# Reading the interface between a minibinder and a bacterial protein

The target is a large polyvalent protein-associated domain-containing protein from Bacteria candidate phyla, and the sequence here may be a single domain of it. The binding site centres on a helix and the loop that follows it, a surface rich in lysine and arginine.

Target sequence: MPYKTKSAKFSGTSLKDAGKNARRIYNKVIVNTKRKPFVRSAYFKNEKIFFDYFWDHLKQKGPKARFKRLQFFEAAVELIKNSKAAPALDRRSDKNEILYRFEGIIKNSNEKFYVQIKENKKNGNKYFMSCFPDQ

Starting minibinder, 92 residues: MPKLTKSEKKLLKEFIKGFRKALKDLASGKATMDDIEDFQFKSLNANKEDMTKPLKKAMVDLLDKVDAYDAAGGSDADEVRKLFEAFLKVVQ

In silico complex, binder last:
Amino acid sequence: MPYKTKSAKFSGTSLKDAGKNARRIYNKVIVNTKRKPFVRSAYFKNEKIFFDYFWDHLKQKGPKARFKRLQFFEAAVELIKNSKAAPALDRRSDKNEILYRFEGIIKNSNEKFYVQIKENKKNGNKYFMSCFPDQ
Amino acid sequence: MPKLTKSEKKLLKEFIKGFRKALKDLASGKATMDDIEDFQFKSLNANKEDMTKPLKKAMVDLLDKVDAYDAAGGSDADEVRKLFEAFLKVVQ
Repeated sequence: MPYKTKSAKFSGTSLKDAGKNARRIYNKVIVNTKRKPFVRSAYFKNEKIFFDYFWDHLKQKGPKARFKRLQFFEAAVELIKNSKAAPALDRRSDKNEILYRFEGIIKNSNEKFYVQIKENKKNGNKYFMSCFPDQ
Repeated sequence: MPKLTKSEKKLLKEFIKGFRKALKDLASGKATMDDIEDFQFKSLNANKEDMTKPLKKAMVDLLDKVDAYDAAGGSDADEVRKLFEAFLKVVQ
């Protein structure tokens, strides 16, 4: 059962403003953590989910894809922190990595989105990789 | 503001140098408000593991004030300089 967020999708129309909104959320995480930024996951029993790869992954996308991902950033962070719903998919992406895909729904618009978390099996660390709409 | 660590003094010196260049470029028309905001974010993110919470908060507060000024339609380098000077009083 997908998690329904209280956070709305970013309502503006510019990539620049969507980016600034996402950066504002992320900067609060930076201020509130001692070293590597993280949020704690409800599903993974309060384990840390790191942001090491999110921004670098985002930079690999074209402007439209970046905008779509940034629109859901706030809802994705809420999902990670609060959802106990099982991932819709988990699969080994290679020998030492597991990719988890969680489903979310924006409560007000009923729009479906995904949050992808990667686990490094060698050290058990988990990373927020991306978020994006369904379609 | 608590006494800055040696590492924090070094990264702050580099941040100040970079911010002053960004202000000069804004004043001359070589940069935009977006460029200053991007510089601040990149500096914060690159140095996040080397800062204590008081310095992180000061840098984020400056970033938020520059962003708010931009959002209000501001682009005057002298106004951004005033925000930066207030930041300097907090950290120095």

The binder faces this site with its second and third helices. All structures and binding effects here are model predictions, not experimental findings. Each mutant is built from the current lead, the best design so far, and compared with it.

## The central helices and the target's loop

What happens when F41E and V60I are made together?

Prediction: a large loss, so the starting design remains the lead. Binder Phe41, on helix 2, normally rests against target Arg23, Tyr26 and Trp55, while Val60 on helix 3 meets target Asn27 and Val31. The mutant cannot be placed reliably. Trading an aromatic ring for a charge may be costly, but the two substitutions are not tested separately.

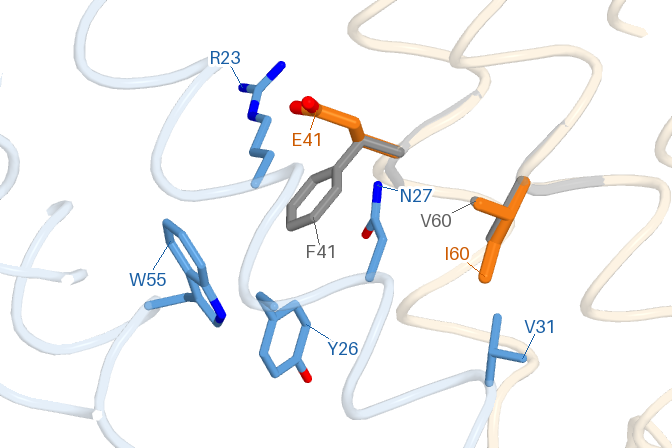
F41E and V60I overlaid on the earlier pose near target Arg23, Tyr26, Asn27, Val31 and Trp55, with old side chains gray, new ones orange and target residues blue. In every panel, a dashed line is a polar contact in that particular model; the discussion ignores those that don't recur across predictions.

How does K53I, on helix 3, fare?

Prediction: a large gain, and this mutant becomes the current lead. Binder Lys53 lay against target Val31, whereas Ile53 sits against target Thr33. Binder Lys57 now meets target Val31 and binder Glu49 forms a salt bridge with target Lys36, though binder Asp67 loses its bridge to target Lys20. A compact, uncharged side chain plausibly suits the edge of this positive loop better than lysine.

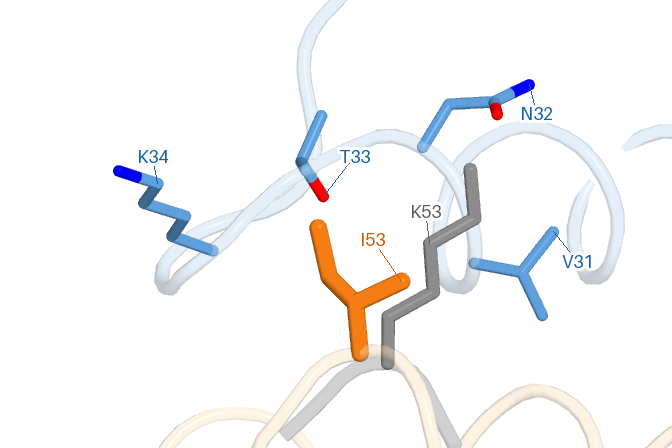
K53I beside target Val31, Asn32, Thr33 and Lys34.

What about E49P on helix 2 with L63H on helix 3?

Prediction: the pair is very harmful and is dropped. In the lead, binder Glu49 lies along target Arg35 and Lys36, and binder Leu63 only grazes target Asn27. No dependable binding arrangement emerges for the mutant. Proline removes a complementary charge and can distort a helix, though the histidine may contribute too.

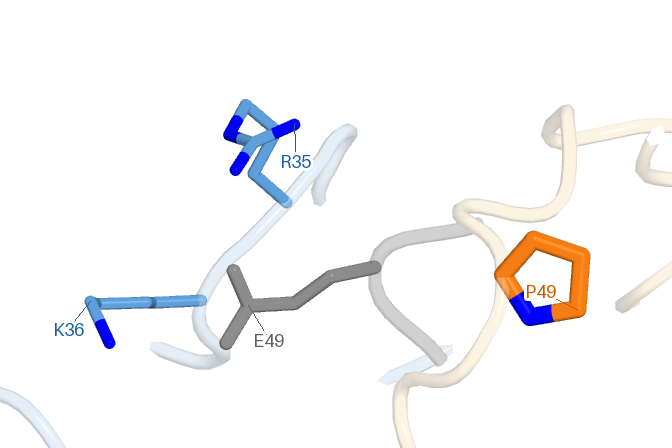
E49P overlaid on the earlier pose, with target Arg35 and Lys36.

## Along helix 2

What does shortening a side chain with L44A do?

Prediction: binding becomes much less likely, so Leu44 stays. This binder leucine nestles against target Asn27 and Ile30, and without it the model finds no convincing complex. Alanine suits helices well, which suggests that the cost comes from the missing nonpolar bulk.

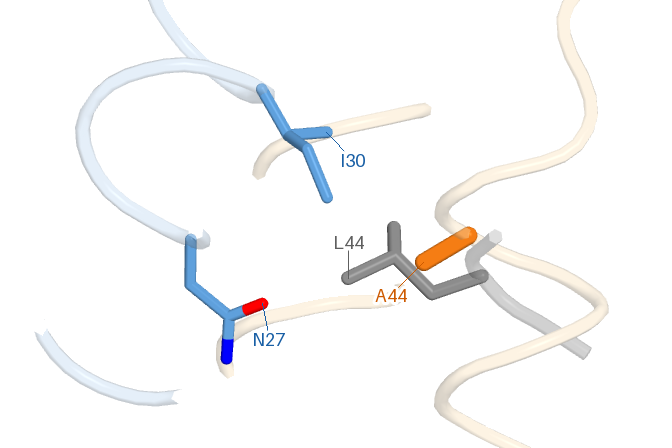
L44A opposite target Asn27 and Ile30.

How does an aromatic ring, introduced by K48F, compare?

Prediction: a large loss, and the lead keeps its lysine. Binder Lys48 leans on target Ile30 and Pro37, while the mutant's placement is uncertain. Lysine offers a flexible hydrocarbon stem whose charged tip can remain in water, a combination that a rigid ring may be unable to imitate.

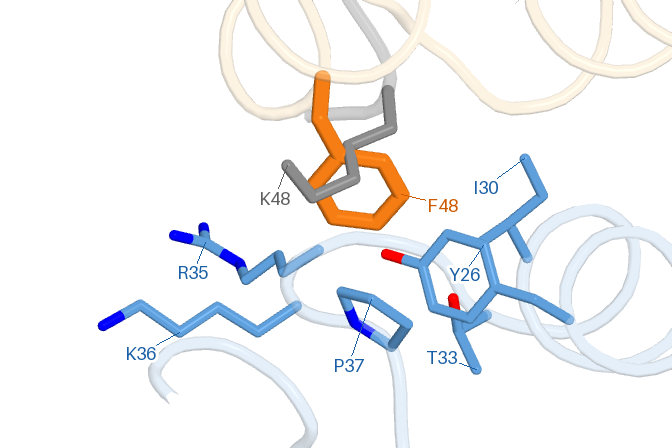
K48F among target Tyr26, Ile30, Arg35 and Pro37.

And E49Y, one residue along?

Prediction: very harmful, leaving the lead unchanged. Binder Glu49 contacts target Arg35 and pairs its charge with target Lys36. With tyrosine there, the binder has no well-defined position on the target. A bulky neutral ring is probably a poor replacement for an acid beside this basic loop.

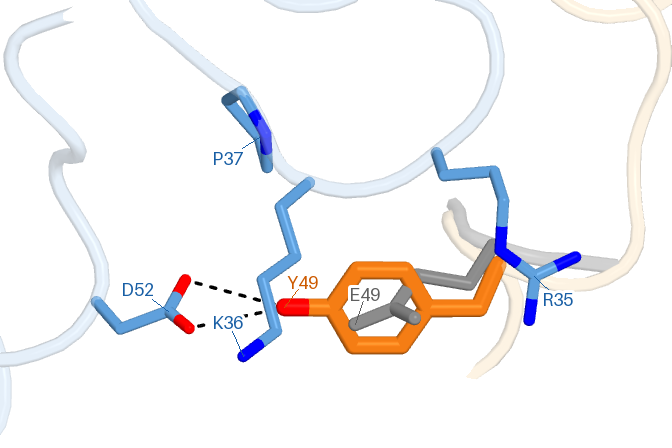
E49Y near target Arg35, Lys36, Pro37 and Asp52.

What follows from combining E37S and K42E?

Prediction: a gain, and both substitutions join K53I in the current lead. Binder Glu37 formed a salt bridge with target Lys20, whereas Ser37 only brushes target Lys20 and Arg23. Binder position 42 makes no lasting target contact either way, and binder Asp67 loses its bridge to target Arg24. These contacts do not explain the gain, and neither substitution can be credited alone.

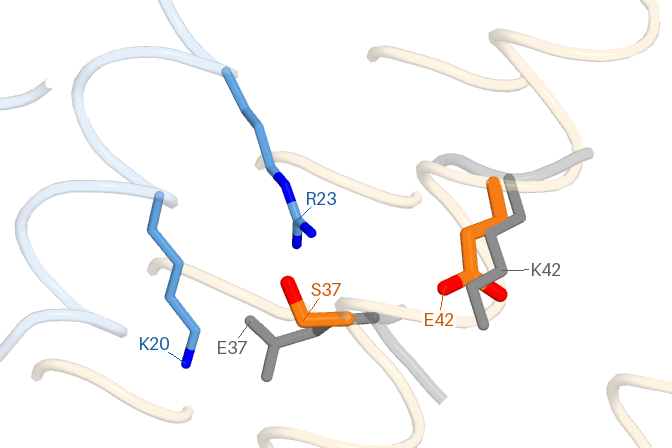
E37S and K42E, with target Lys20 and Arg23.

## Across both helices

How does the binder respond to F41P with K57S?

Prediction: it is far less likely to bind, and neither change is kept. In the lead, binder Phe41 touches target Arg23, Tyr26 and Asn27, and binder Lys57 touches target Val31. The model cannot settle on a complex for the mutant. Proline removes the aromatic surface and may bend helix 2, but the serine's share is unknown.

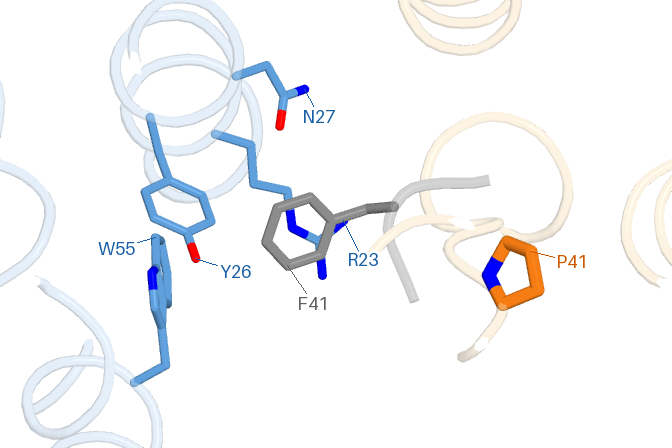
F41P overlaid on the earlier pose, beside target Arg23, Tyr26, Asn27 and Trp55.

What is the effect of P2A with D67E?

Prediction: harmless, with essentially no change, so the lead stands. Binder position 2 lies in a loop and has no stable target contact before or after. On helix 3, Asp67 scarcely reaches target Lys20, while the longer Glu67 forms salt bridges with target Arg23 and Arg24. Binder Glu49 meanwhile loses its bridge to target Lys36, so the effects may cancel.

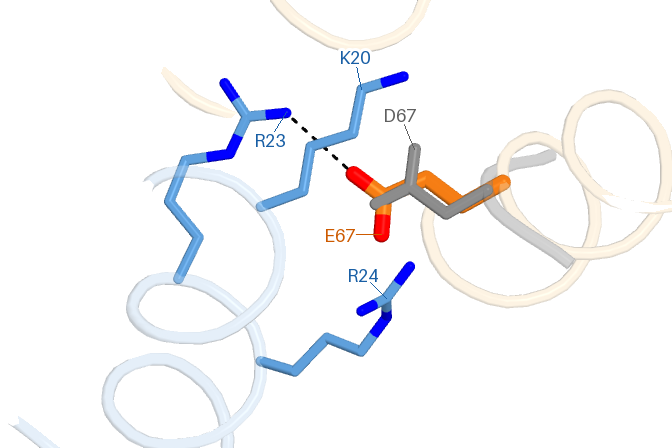
D67E facing target Lys20, Arg23 and Arg24.

What does D34W do on helix 2?

Prediction: a large loss, so Asp34 is retained. This binder aspartate rests against target Lys16 and forms a salt bridge with target Lys20, but tryptophan finds no consistent partner. The binder shifts, its Glu49 loses contact with target Arg35, and its Lys56 loses a hydrogen bond to the backbone of target Lys34. The small acid may help keep the whole interface aligned.

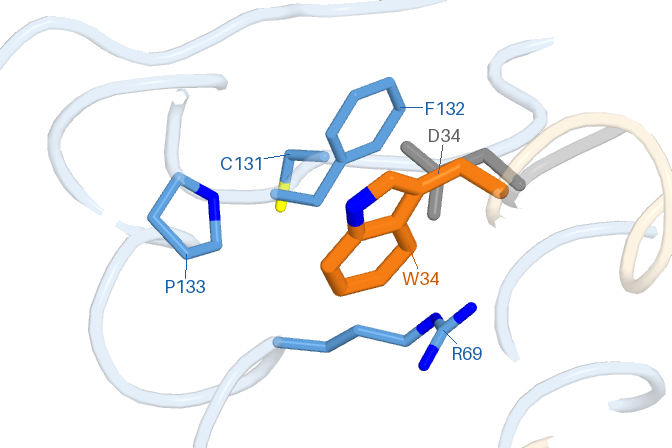
D34W with the old binder overlaid on the new pose, showing target Arg69, Cys131, Phe132 and Pro133.

How do L44Y and M51E fare together?

Prediction: very harmful, and both are set aside. Binder Leu44 fits against target Asn27 and Ile30, and Met51, in a binder loop, skims target Lys34. The mutant yields no trustworthy pose. Tyrosine may be too large where alanine seemed too small, although the added glutamate clouds that reading.

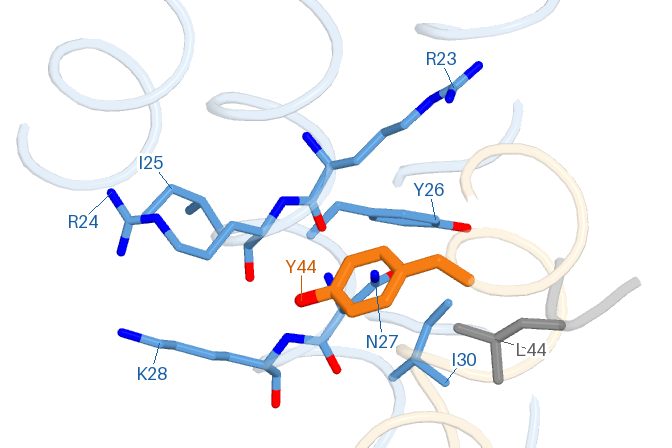
L44Y overlaid on the earlier pose, near target Tyr26, Asn27 and Ile30.

What happens when E49G removes a side chain altogether?

Prediction: binding is much less likely, and glutamate stays. Binder Gly49 makes a backbone hydrogen bond to target Arg35, but gives up glutamate's side-chain contact there and its salt bridge with target Lys36. Together with E49Y, this suggests that the acidic side chain matters. Glycine may also loosen the end of helix 2.

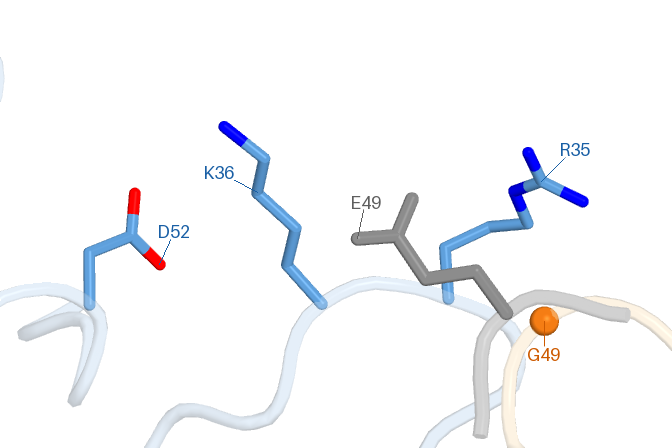
E49G beside target Arg35, Lys36 and Asp52.

## Along helix 3

How does the polar substitution I53N compare?

Prediction: a large loss, so the lead keeps Ile53. That binder residue sits against target Thr33, and with asparagine the complex becomes uncertain. Asparagine is uncharged and of broadly similar size, so isoleucine's advantage over lysine probably involves its nonpolar surface and goes beyond removing a charge.

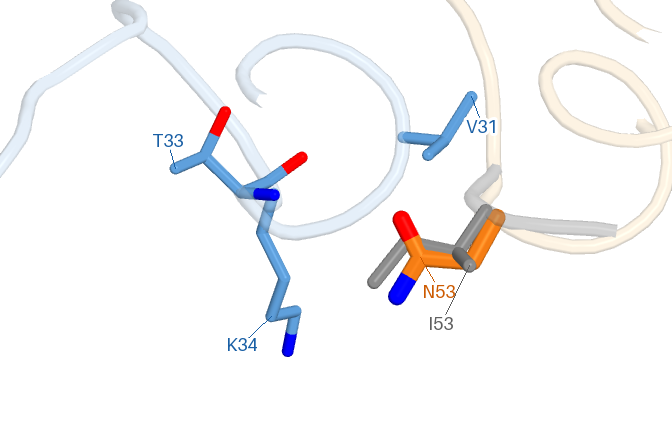
I53N overlaid on the earlier pose, with target Val31, Thr33 and Lys34.

What comes of D67M?

Prediction: very harmful, and it is not carried forward. Binder Asp67 makes only glancing contact with target Lys20, yet the methionine mutant cannot be positioned with confidence. Direct contacts hardly explain so large an effect. Since glutamate was tolerated alongside P2A, longer-range attraction to the target's basic helix is a possible reason.

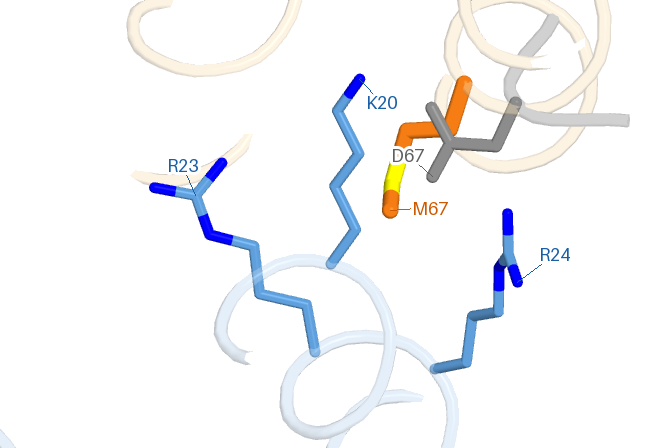
D67M near target Lys20, Arg23 and Arg24.

What about P2K combined with K56R?

Prediction: this mutant is far less likely to bind, and the lead is unchanged. Binder Lys56 lies across target Ile30 and Val31 and hydrogen-bonds to the backbone of target Thr33 and Lys34, while binder Pro2 has no regular partner. No reliable complex appears. Arginine's broad tip may fit the loop poorly despite keeping the charge, but an effect of P2K cannot be excluded.

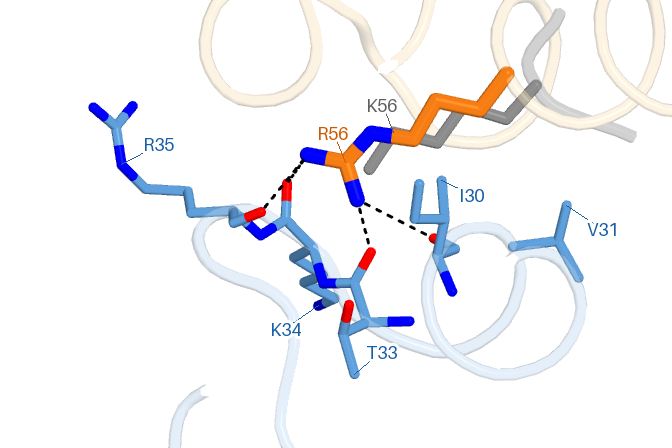
K56R beside target Ile30, Val31, Thr33, Lys34 and Arg35.

What does moving a side-chain branch with L63I do?

Prediction: a gain, and Ile63 enters the current lead. Both leucine and isoleucine at this binder position only graze target Asn27, and binder Phe41 loses its contact with that same residue. The contacts offer no clear explanation, though a subtle change in how the binder's helices sit together is possible.

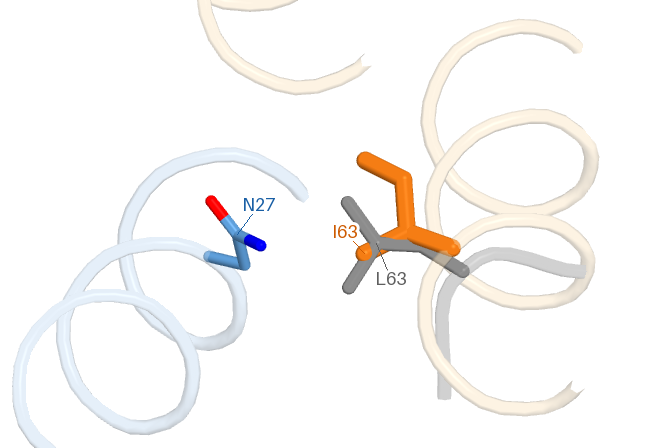
L63I opposite target Asn27.

How does a charge at that position, I63E, fare?

Prediction: a large loss, so isoleucine remains. Binder Glu63 turns a marginal contact with target Asn27 into a hydrogen bond, but binder Lys48 loses its contact with target Ile30. The new bond may not repay the cost of drawing a charged group partly out of water.

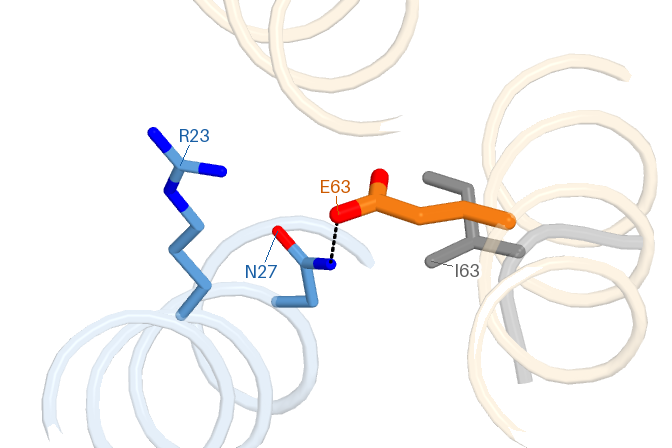
I63E with target Arg23 and Asn27.

What happens when D67Q swaps an acid for an amide?

Prediction: a loss, and the lead keeps Asp67. Binder Gln67 makes fuller contact with target Lys20 than aspartate does, while binder Asn45 no longer nestles against target Tyr26. Taken with the glutamate and methionine mutants, this suggests that negative charge counts for more here than close contact.

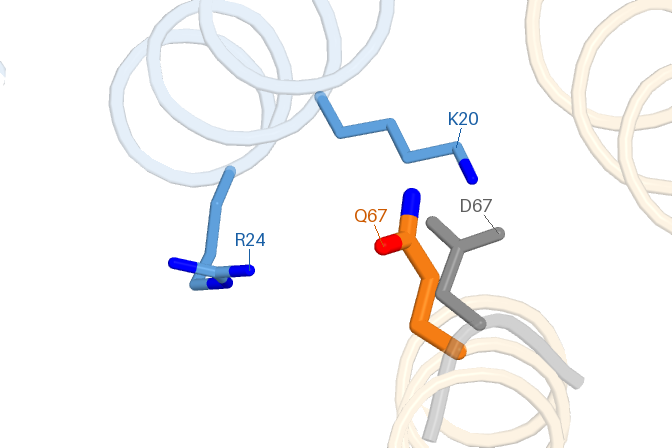
D67Q beside target Lys20 and Arg24.

What is the effect of K56S?

Prediction: harmful, so Lys56 stays. In the lead, this binder lysine hydrogen-bonds to the backbone of target Ile30, Thr33 and Lys34 and rests on target Ile30 and Val31. Serine hardly reaches the latter pair, and binder Glu49 loses contact with target Arg35. Lysine's length and small charged tip seem well matched to the backbone oxygens exposed where the target's helix ends.

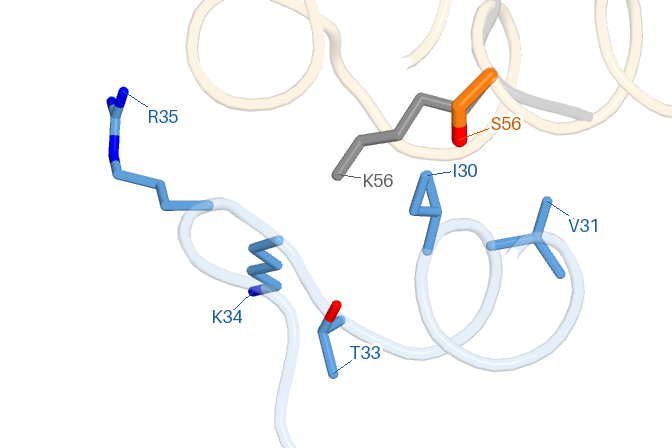
K56S near target Ile30, Val31, Thr33, Lys34 and Arg35.

## The whole interface

The best design in the series carries E37S, K42E, K53I and L63I. It shows a large predicted gain over the start, and its interface is modelled with confidence.

Final sequence: MPKLTKSEKKLLKEFIKGFRKALKDLASGKATMDDISDFQFESLNANKEDMTIPLKKAMVDLIDKVDAYDAAGGSDADEVRKLFEAFLKVVQ

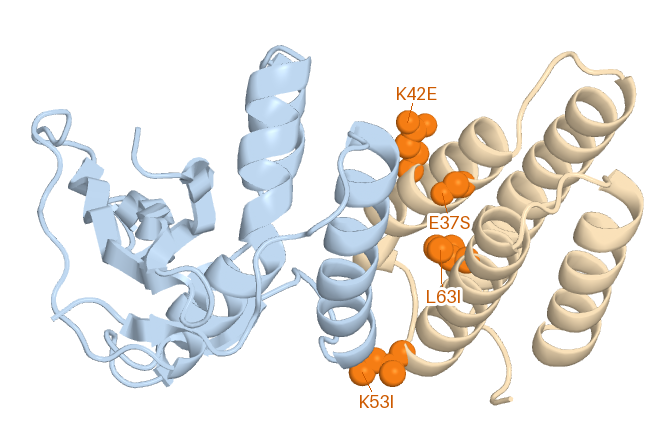
The final complex, with the target pale blue, the binder pale orange and side chains that differ from the start as orange spheres.

At the centre of the site, the predictions favor closely fitted side chains. Binder Leu44 meets target Asn27 and Ile30, and flexible binder Lys48 meets target Ile30 and Pro37. Binder Phe41 covers target Arg23, Tyr26 and Trp55, although it is only ever changed alongside another residue. Binder Asn45, Lys57 and Val60 complete this surface, with their individual importance untested.

Around the centre, the predictions favor acids facing the target's positive charges: binder Asp34 by target Lys16 and Lys20, binder Glu49 by target Arg35 and Lys36, and an acid at binder position 67. Binder Asp38 and Asp70 add modelled salt bridges. On helix 3, the preferred residues are isoleucine at 53 and 63, and lysine at 56 to reach the target's backbone.

The predictions argue against neutralizing the acids at binder positions 34, 49 and 67, shortening 44 or 56, placing a ring at 48, or putting asparagine at 53 or glutamate at 63. Both mutants with proline in helix 2 also fare badly, though each carries a second substitution. A new hydrogen bond or salt bridge does not by itself bring a predicted gain, so each substitution is best judged across the whole interface.